The binder covers an exposed β-strand edge of its target, along with the neighboring sheet face, a loop and part of a helix. The target is PurS, a subunit of phosphoribosylformylglycinamidine synthase from Synechococcales.

Target sequence: MPRYQARVLVHLRPSVLDPAGEATRSAASRLGVQGIERLRIGKAVELELEASDEADARQQVELLSDRLLANPVIENWTLELKLS

Starting 80-residue minibinder: SGIEMYIYLDEEGNIDVILTADKEKDESLFRFFTKEPYTKEDYEEIVKGLKEYIEKEGDKAPESVKVLLEFFEAIVKAMQ

A model of the two together, with the target as the first chain:
């Protein structure tokens, strides 16, 4: 069965306040980085799985992302999927 | 209008992925990956590479890359 590598990037929805992101942007500004209009802090989750094909692998990881990896009330996610 | 930056951390709290985007342009996404904690010297090598890239591209260097350079320079400055 083919093996896939998945990276799920989880971040707060645009409307949700991100105090860590704002603190980091403020710290960067104090260090001379003034070009950042918005900074967001998120989570990277890496996993491997066996699946019959790419569509199957995607469906399994999307289920995990929706049900386990992200809080759907306040977070969005994106998926990168690669055959190992 | 400006540069948006997204920093994604791994389970250990290390920087795993950085994405930058220019809201005013159809944006090419710059991605930076680490699999282990970087040292100050690792970040200095990134700074050197970004400077070389910007020098090579000249007027074509994206603003998002210039902001990324400044960000890594700030990290180097903050490390003791």
């Amino acid at each position: 069965m083919p093996r896939y590598q998945a990276r799920v990037l989880v971040h707060l929805r645009p409307s949700v306040l991100d105090p860590a992101g704002e603190a980091t942007r403020s710290a960067a500004s104090r260090l001379g980085v003034q070009g950042i209009e918005r900074l967001r802090i998120g989570k990277a989750v890496e996993l491997e799985l066996e699946a019959s094909d790419e569509a199957d692998a995607r469906q399994q990881v999307e289920l995990l992302s929706d049900r386990l990896l992200a809080n759907p009330v306040i977070e969005n996610w994106t998926l990168e999927l690669k055959l190992s | 209008s400006g540069i948006e930056m997204y920093i994604y951390l791994d389970e250990e709290g290390n920087i795993d992925v950085i994405l930058t985007a220019d809201k005013e342009k159809d944006e090419s996404l710059f991605r930076f990956f680490t699999k282990e904690p970087y040292t100050k010297e690792d970040y200095e090598e990134i700074v050197k590479g970004l400077k070389e890239y910007i020098e090579k591209e000249g007027d074509k260097a994206p603003e998002s890359v210039k902001v990324l350079l400044e960000f890594f320079e700030a990290i180097v400055k903050a490390m003791q």

All structures and outcomes here come from computation rather than measurement. Each design edits the binder and is compared with the template, the best design so far.

## Design 1

What does Tyr6Asp/Ala21Tyr do to the starting binder? It is predicted to improve binding and becomes the template. In the binder's first strand, Tyr6 lay against target Arg40, which Asp6 only grazes, while binder Glu4 gains a salt bridge to target Arg38 but nears target Glu37. An acid may suit this arginine-rich edge. Position 21 makes no lasting target contact, though its contribution cannot be separated.

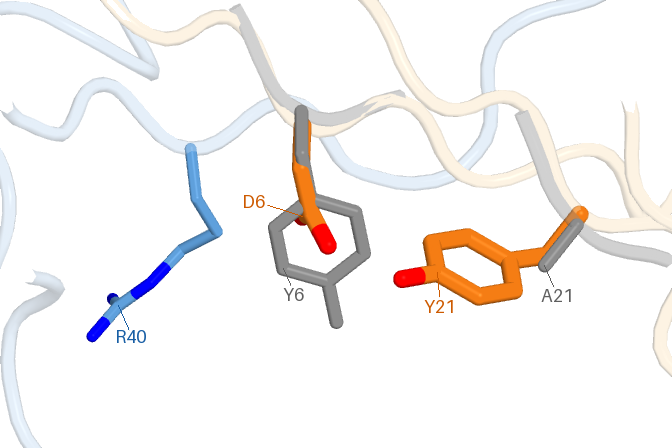
Tyr6Asp/Ala21Tyr is shown with target Arg40, with old side chains gray, new ones orange and target residues blue. Dashes in these pictures mark polar contacts in a single prediction; some don't hold up in repeat predictions, and the text doesn't count them.

## Design 2

How does Asp16Pro/Arg31Lys fare? Predicted affinity is much lower. The binder's sheet loses salt bridges from Asp16 to target Arg7 and from Arg31 to target Glu80. Proline, lacking a backbone NH, may also disturb the second strand.

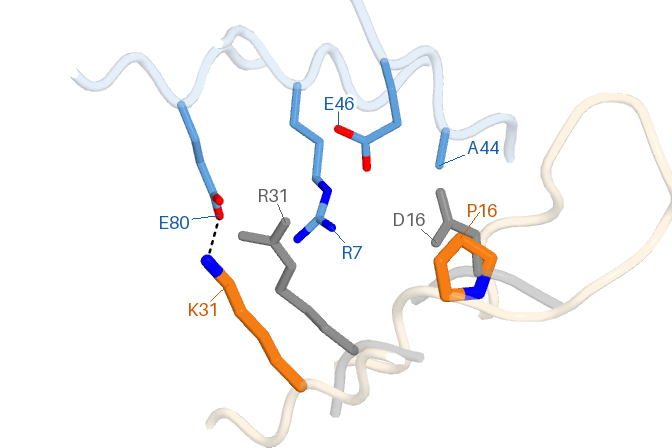
Asp16Pro/Arg31Lys is shown with target Arg7, Ala44, Glu46 and Glu80.

## Design 3

What follows from Ser1Glu/Met5Tyr? The pair is computed to be strongly unfavorable, with no reliable placement of the binder. Binder Ser1 had hydrogen-bonded to the backbone of target Gly35, and Met5 nestled against target Ile36 and Leu39. A rigid ring may not fit where flexible methionine did.

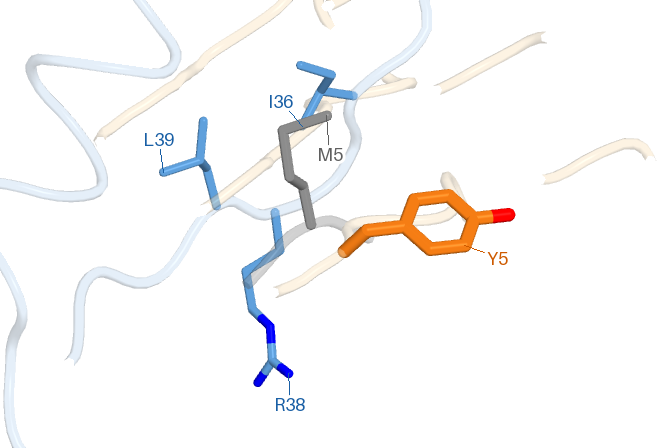
Met5Tyr is laid onto the earlier design's pose beside target Ile36, Arg38 and Leu39.

## Design 4

What about Ser1Pro/Leu9Pro? It is predicted to impair binding severely, leaving the complex uncertain. Binder Leu9 touched target Ile41 and made backbone hydrogen bonds with target Gly42 and Ala44. Proline cannot donate such a bond, so it probably costs more here than at the chain's tip.

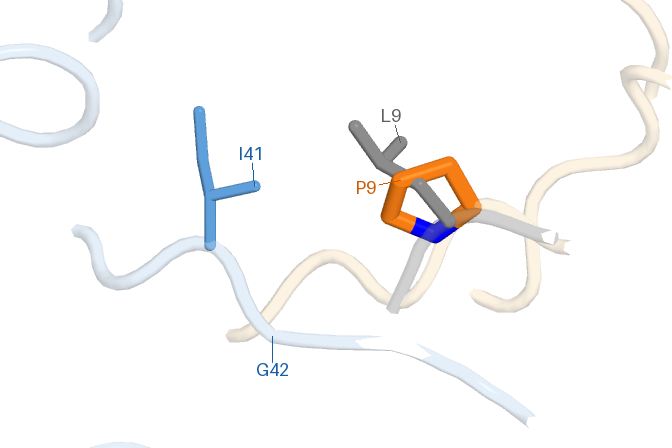
Leu9Pro appears with target Ile41 and Gly42.

## Design 5

Does Tyr8Phe/Phe71Asn change the prediction? Predicted affinity falls sharply, and no dependable arrangement emerges. Binder Tyr8 rested on target Leu9, His11, Gly42 and Lys43, while Phe71, in the binder's second helix, met target Ala28. Phe8 keeps the ring, so polar Asn71 seems the likelier cause, although neither edit is tested alone.

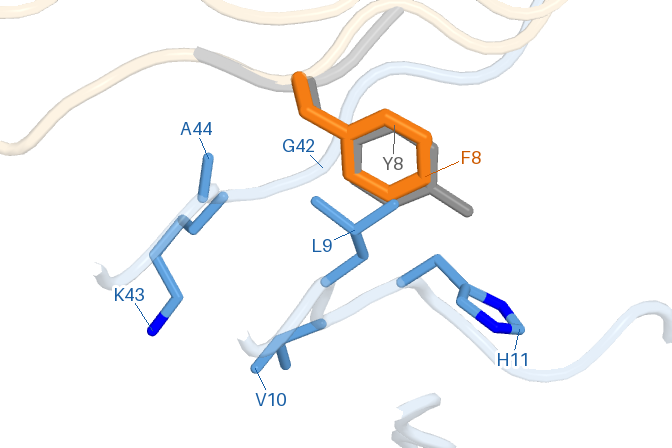
Tyr8Phe is shown among target Leu9, Val10, His11, Gly42, Lys43 and Ala44.

## Design 6

Where does Asp6Tyr/Ile7Phe lead? It is computed to be highly unfavorable, and the binder's position becomes doubtful. Binder Ile7 lay against target Leu39 and Ile41, its backbone paired with target Arg40 and Gly42. Since the starting design accommodated Tyr6, crowding by Phe7 is the more plausible explanation.

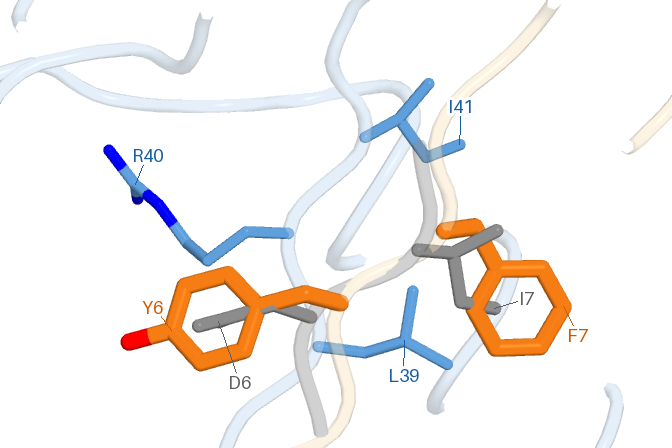
Asp6Tyr/Ile7Phe appears with target Leu39, Arg40 and Ile41.

## Design 7

What is the effect of Ser1Asn/Lys23Thr? Predicted affinity is about the same, and the template stays. These loop edits give up Ser1's hydrogen bond to target Gly35 and Lys23's salt bridge to target Glu37. A new backbone bond from binder Ile3 to target Gly35 may compensate.

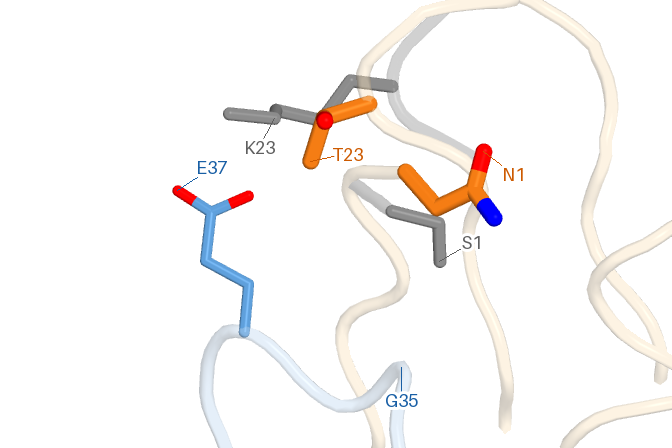
Ser1Asn/Lys23Thr is shown with target Gly35 and Glu37.

## Design 8

How does Ile7Leu/Ala74Arg compare? It is predicted to impair binding greatly, and yields no trustworthy complex. Leucine branches differently from isoleucine and may fit poorly against target Leu39 and Ile41. Alternatively, the long, charged Arg74 may not suit target Leu31, which the small alanine touched.

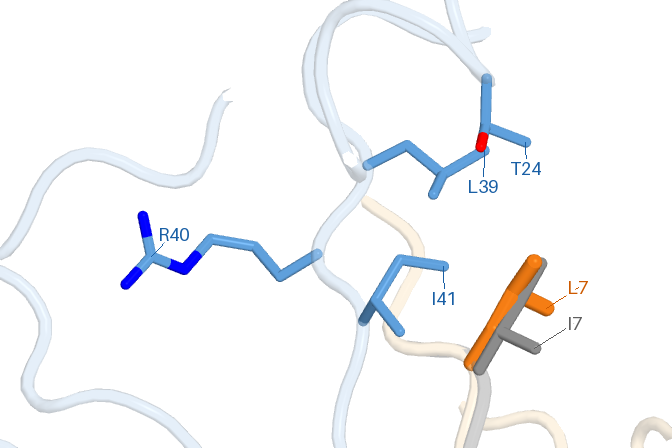
Ile7Leu appears with target Thr24, Leu39, Arg40 and Ile41.

## Design 9

What happens with Asp10Asn/Glu63Lys? The pair is computed to be favorable and is carried forward. Binder position 10 only brushes target Ala44 before and after, and helical position 63 has no persistent target contact. The binder becomes less negative, but the contacts do not explain the gain.

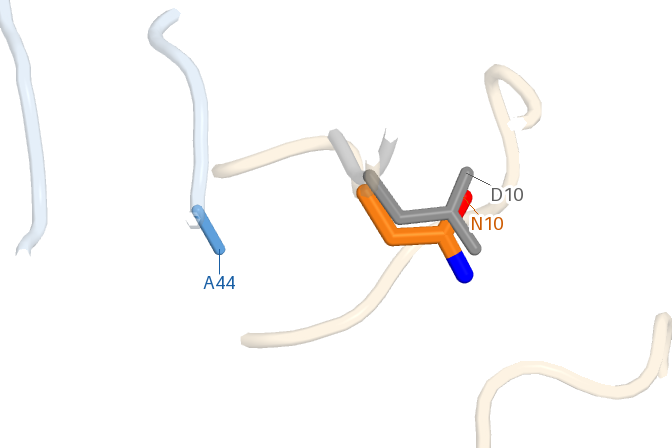
Asp10Asn is shown beside target Ala44.

## Design 10

What does Asp6Glu/Val67Tyr bring? Predicted affinity is far lower. Binder position 6 keeps its charge and its glancing contact with target Arg40. On the binder's second helix, Val67 fitted against target Gly35 and Ile36, whereas Tyr67 retains only Gly35, suggesting that the ring is too large for this loop.

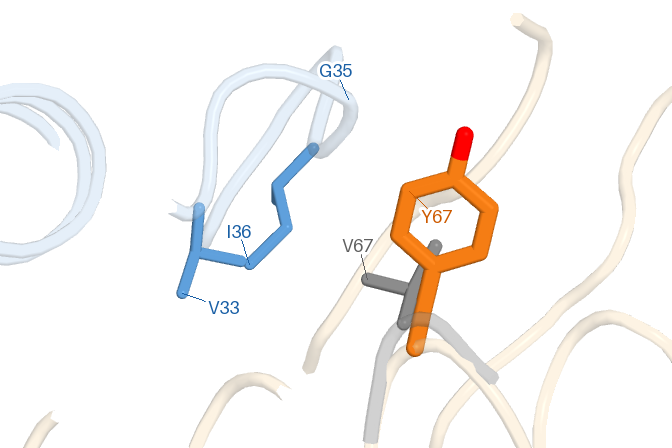
Val67Tyr appears with target Val33, Gly35 and Ile36.

## Design 11

How does Ile7Thr/Ala74Leu turn out? It is computed to be very unfavorable. Binder Thr7 keeps the backbone bonds but loses side-chain contact with target Leu39. Leu74 reaches target Ala28 and Val33 as well as Leu31, yet binder Phe71 loses target Ala28. A small polar residue at 7 may leave a gap, and Leu74 may displace its neighbor.

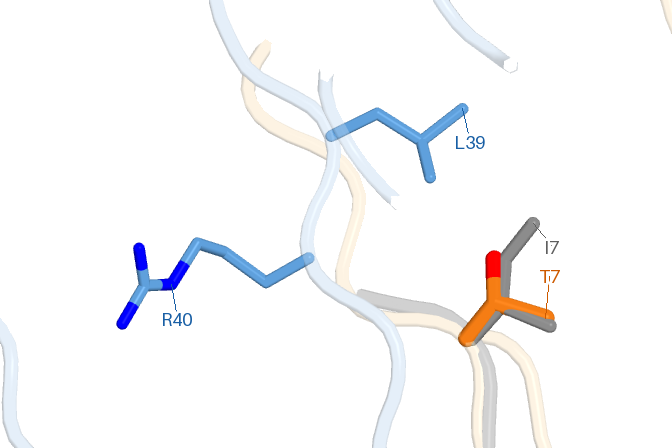
Ile7Thr is shown with target Leu39 and Arg40.

## Design 12

And Ile7Gln/Val67Leu? Predicted affinity drops steeply, with no convincing bound arrangement. Glutamine puts a polar amide where binder Ile7 met target Leu39, and leucine adds bulk where Val67 met target Gly35 and Ile36. Either could be responsible.

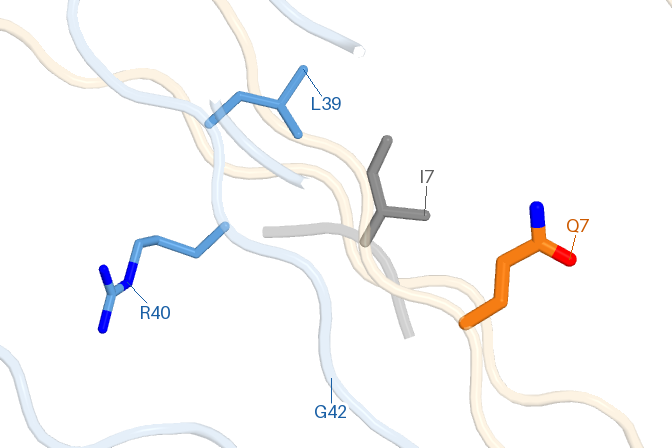
Ile7Gln is laid onto the earlier design's pose beside target Leu39, Arg40 and Gly42.

## Design 13

What comes of Asp16Gly/Leu19Lys? It is predicted to improve binding and becomes the template. Gly16 gives up the salt bridge to target Arg7 and contact with target Ala44, but also removes an acid near target Glu46. Binder Tyr8 now reaches target Ala44, while position 19 makes no lasting contact either way. Relief of repulsion or crowding may help. Losing this salt bridge therefore seems insufficient to explain Design 2.

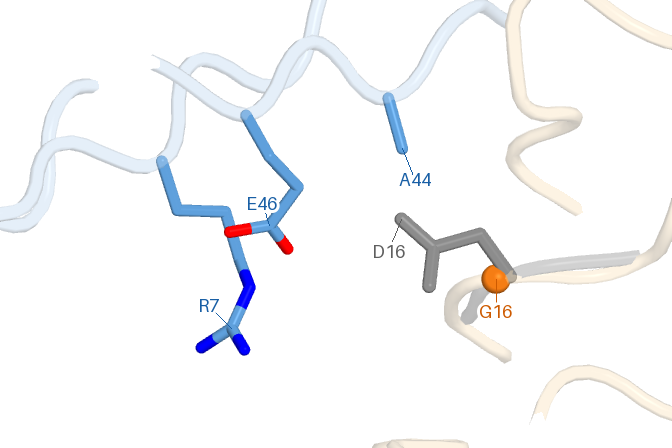
Asp16Gly appears with target Arg7, Ala44 and Glu46.

## Design 14

Does Gly49Ser/Glu70Lys make a difference? It is computed to be roughly neutral and is not kept. Binder position 49 has no regular target contact, and Lys70 leans on target Val33 as glutamate did, perhaps through its methylene groups. Binder Lys77 loses a hydrogen bond to the backbone of target Leu31 at little apparent cost.

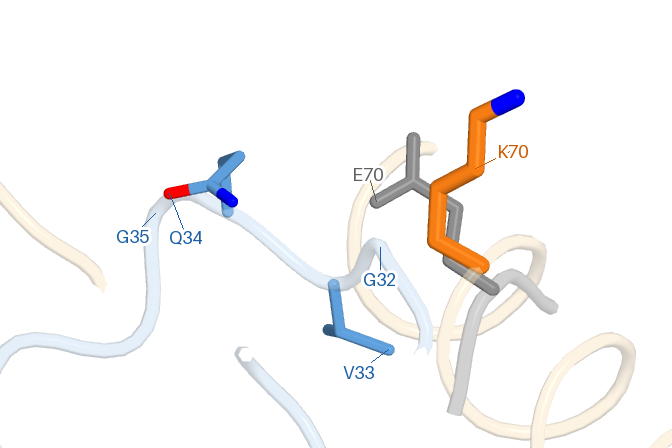
Glu70Lys is shown with target Gly32, Val33, Gln34 and Gly35.

## Design 15

What is predicted for Asp6Gln/Glu70Val? It is expected to impair binding greatly. Val70 still touches target Val33, but the salt bridges from binder Asp6 and Glu4 to target Arg38 vanish, as does binder Lys77's hold on target Leu31. These losses may outweigh a new hydrogen bond from binder Tyr8 to target His11.

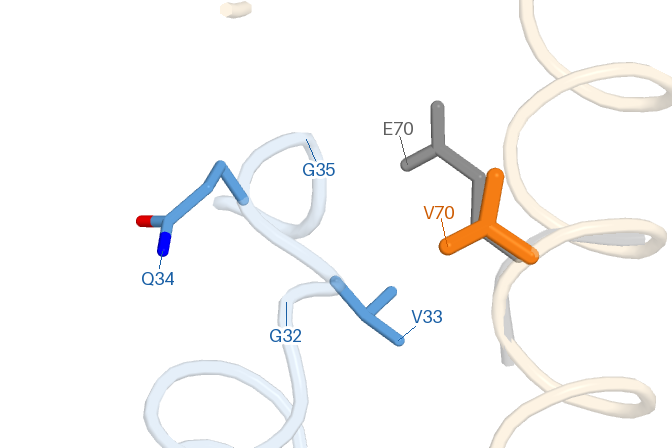
Glu70Val appears beside the target loop from Gly32 to Gly35.

## Design 16

How does Glu70Lys/Ala78Val do? Predicted affinity is lower. Lys70 keeps contact with target Val33. Val78 presses on target Leu31, which alanine only skimmed, while binder Lys77 loses both its contact and its hydrogen bond there. Because Design 14 tolerated Lys70, the added bulk at 78 is the likelier cause.

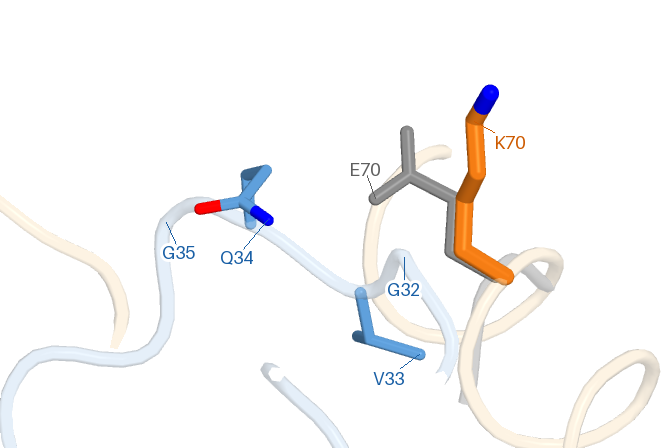
Glu70Lys is drawn against target Gly32 through Gly35.

## Design 17

What results from Ser1Gly/Phe30Lys? The pair is computed to be unfavorable. Binder position 1 still grazes target Glu37, but Lys30 loses phenylalanine's light touch on target Leu9. Binder Ile7 and Lys77 also lose packing against target Ile41 and Leu31, respectively. Phe30, in the third strand, may help brace the binder's fold.

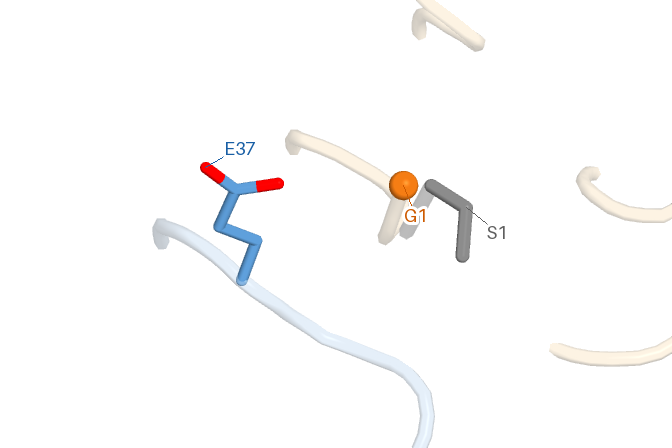
Ser1Gly is shown with target Glu37.

## Design 18

Where does Asn10Thr/Lys23Thr stand? It is predicted to impair binding. Thr10 still brushes target Ala44, but Lys23's salt bridge to target Glu37 disappears, along with those from binder Glu4 and Asp6 to target Arg38 and binder Lys77's hydrogen bond to target Leu31. Design 7 tolerated Thr23, so the different partner edit or template may matter.

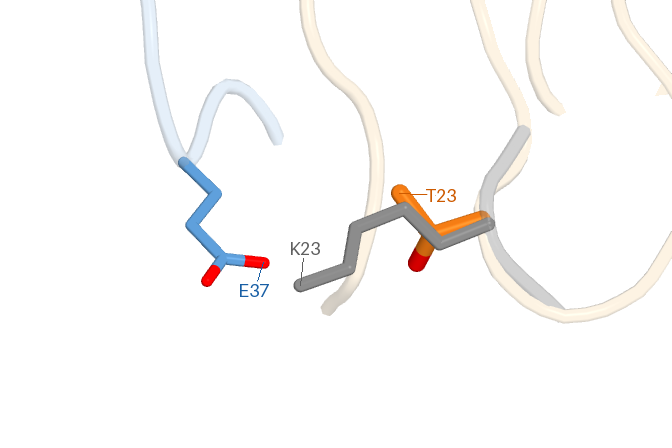
Lys23Thr appears with target Glu37.

## What the predictions favor

The best overall is Design 13, which carries Tyr6Asp/Asp10Asn/Asp16Gly/Leu19Lys/Ala21Tyr/Glu63Lys and has much higher predicted affinity than the start.

Final sequence: SGIEMDIYLNEEGNIGVIKTYDKEKDESLFRFFTKEPYTKEDYEEIVKGLKEYIEKEGDKAPKSVKVLLEFFEAIVKAMQ

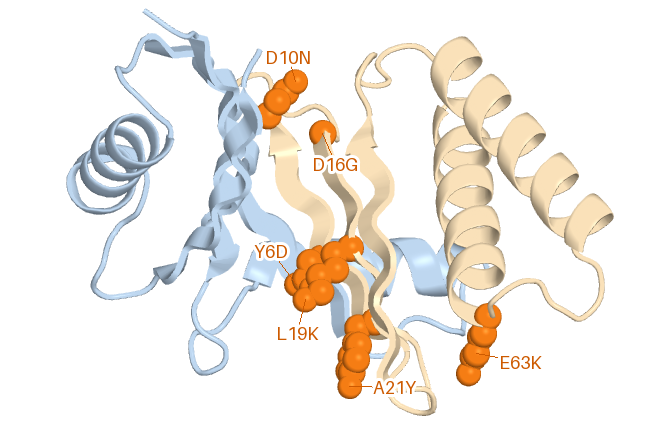
The final complex shows the target in pale blue, the binder in pale orange and side chains that differ from the start as orange spheres.

The predictions favor a binder strand whose positions 3, 5, 7 and 9 pair with the target backbone between Gly35 and Ala44. Its hydrophobic Met5, Ile7 and Leu9 cover target Ile36, Leu39 and Ile41, while its aromatic Tyr8 lies across the sheet. Acids at binder positions 4 and 6 complement target Arg38, and binder Lys23 meets target Glu37. Along the binder's helix, compact Val67 and Ala74, aromatic Phe71 and long side chains at 70 and 77 cover the target from Ala28 to Ile36.

The predictions argue against proline in the binder's strands, replacing Ile7, extra bulk at 5, 67, 74 or 78, and polar replacements for Phe30 or Phe71, though each lesson is inferred from paired edits. Every computed gain keeps the hydrophobic center of the interface and changes charges around it.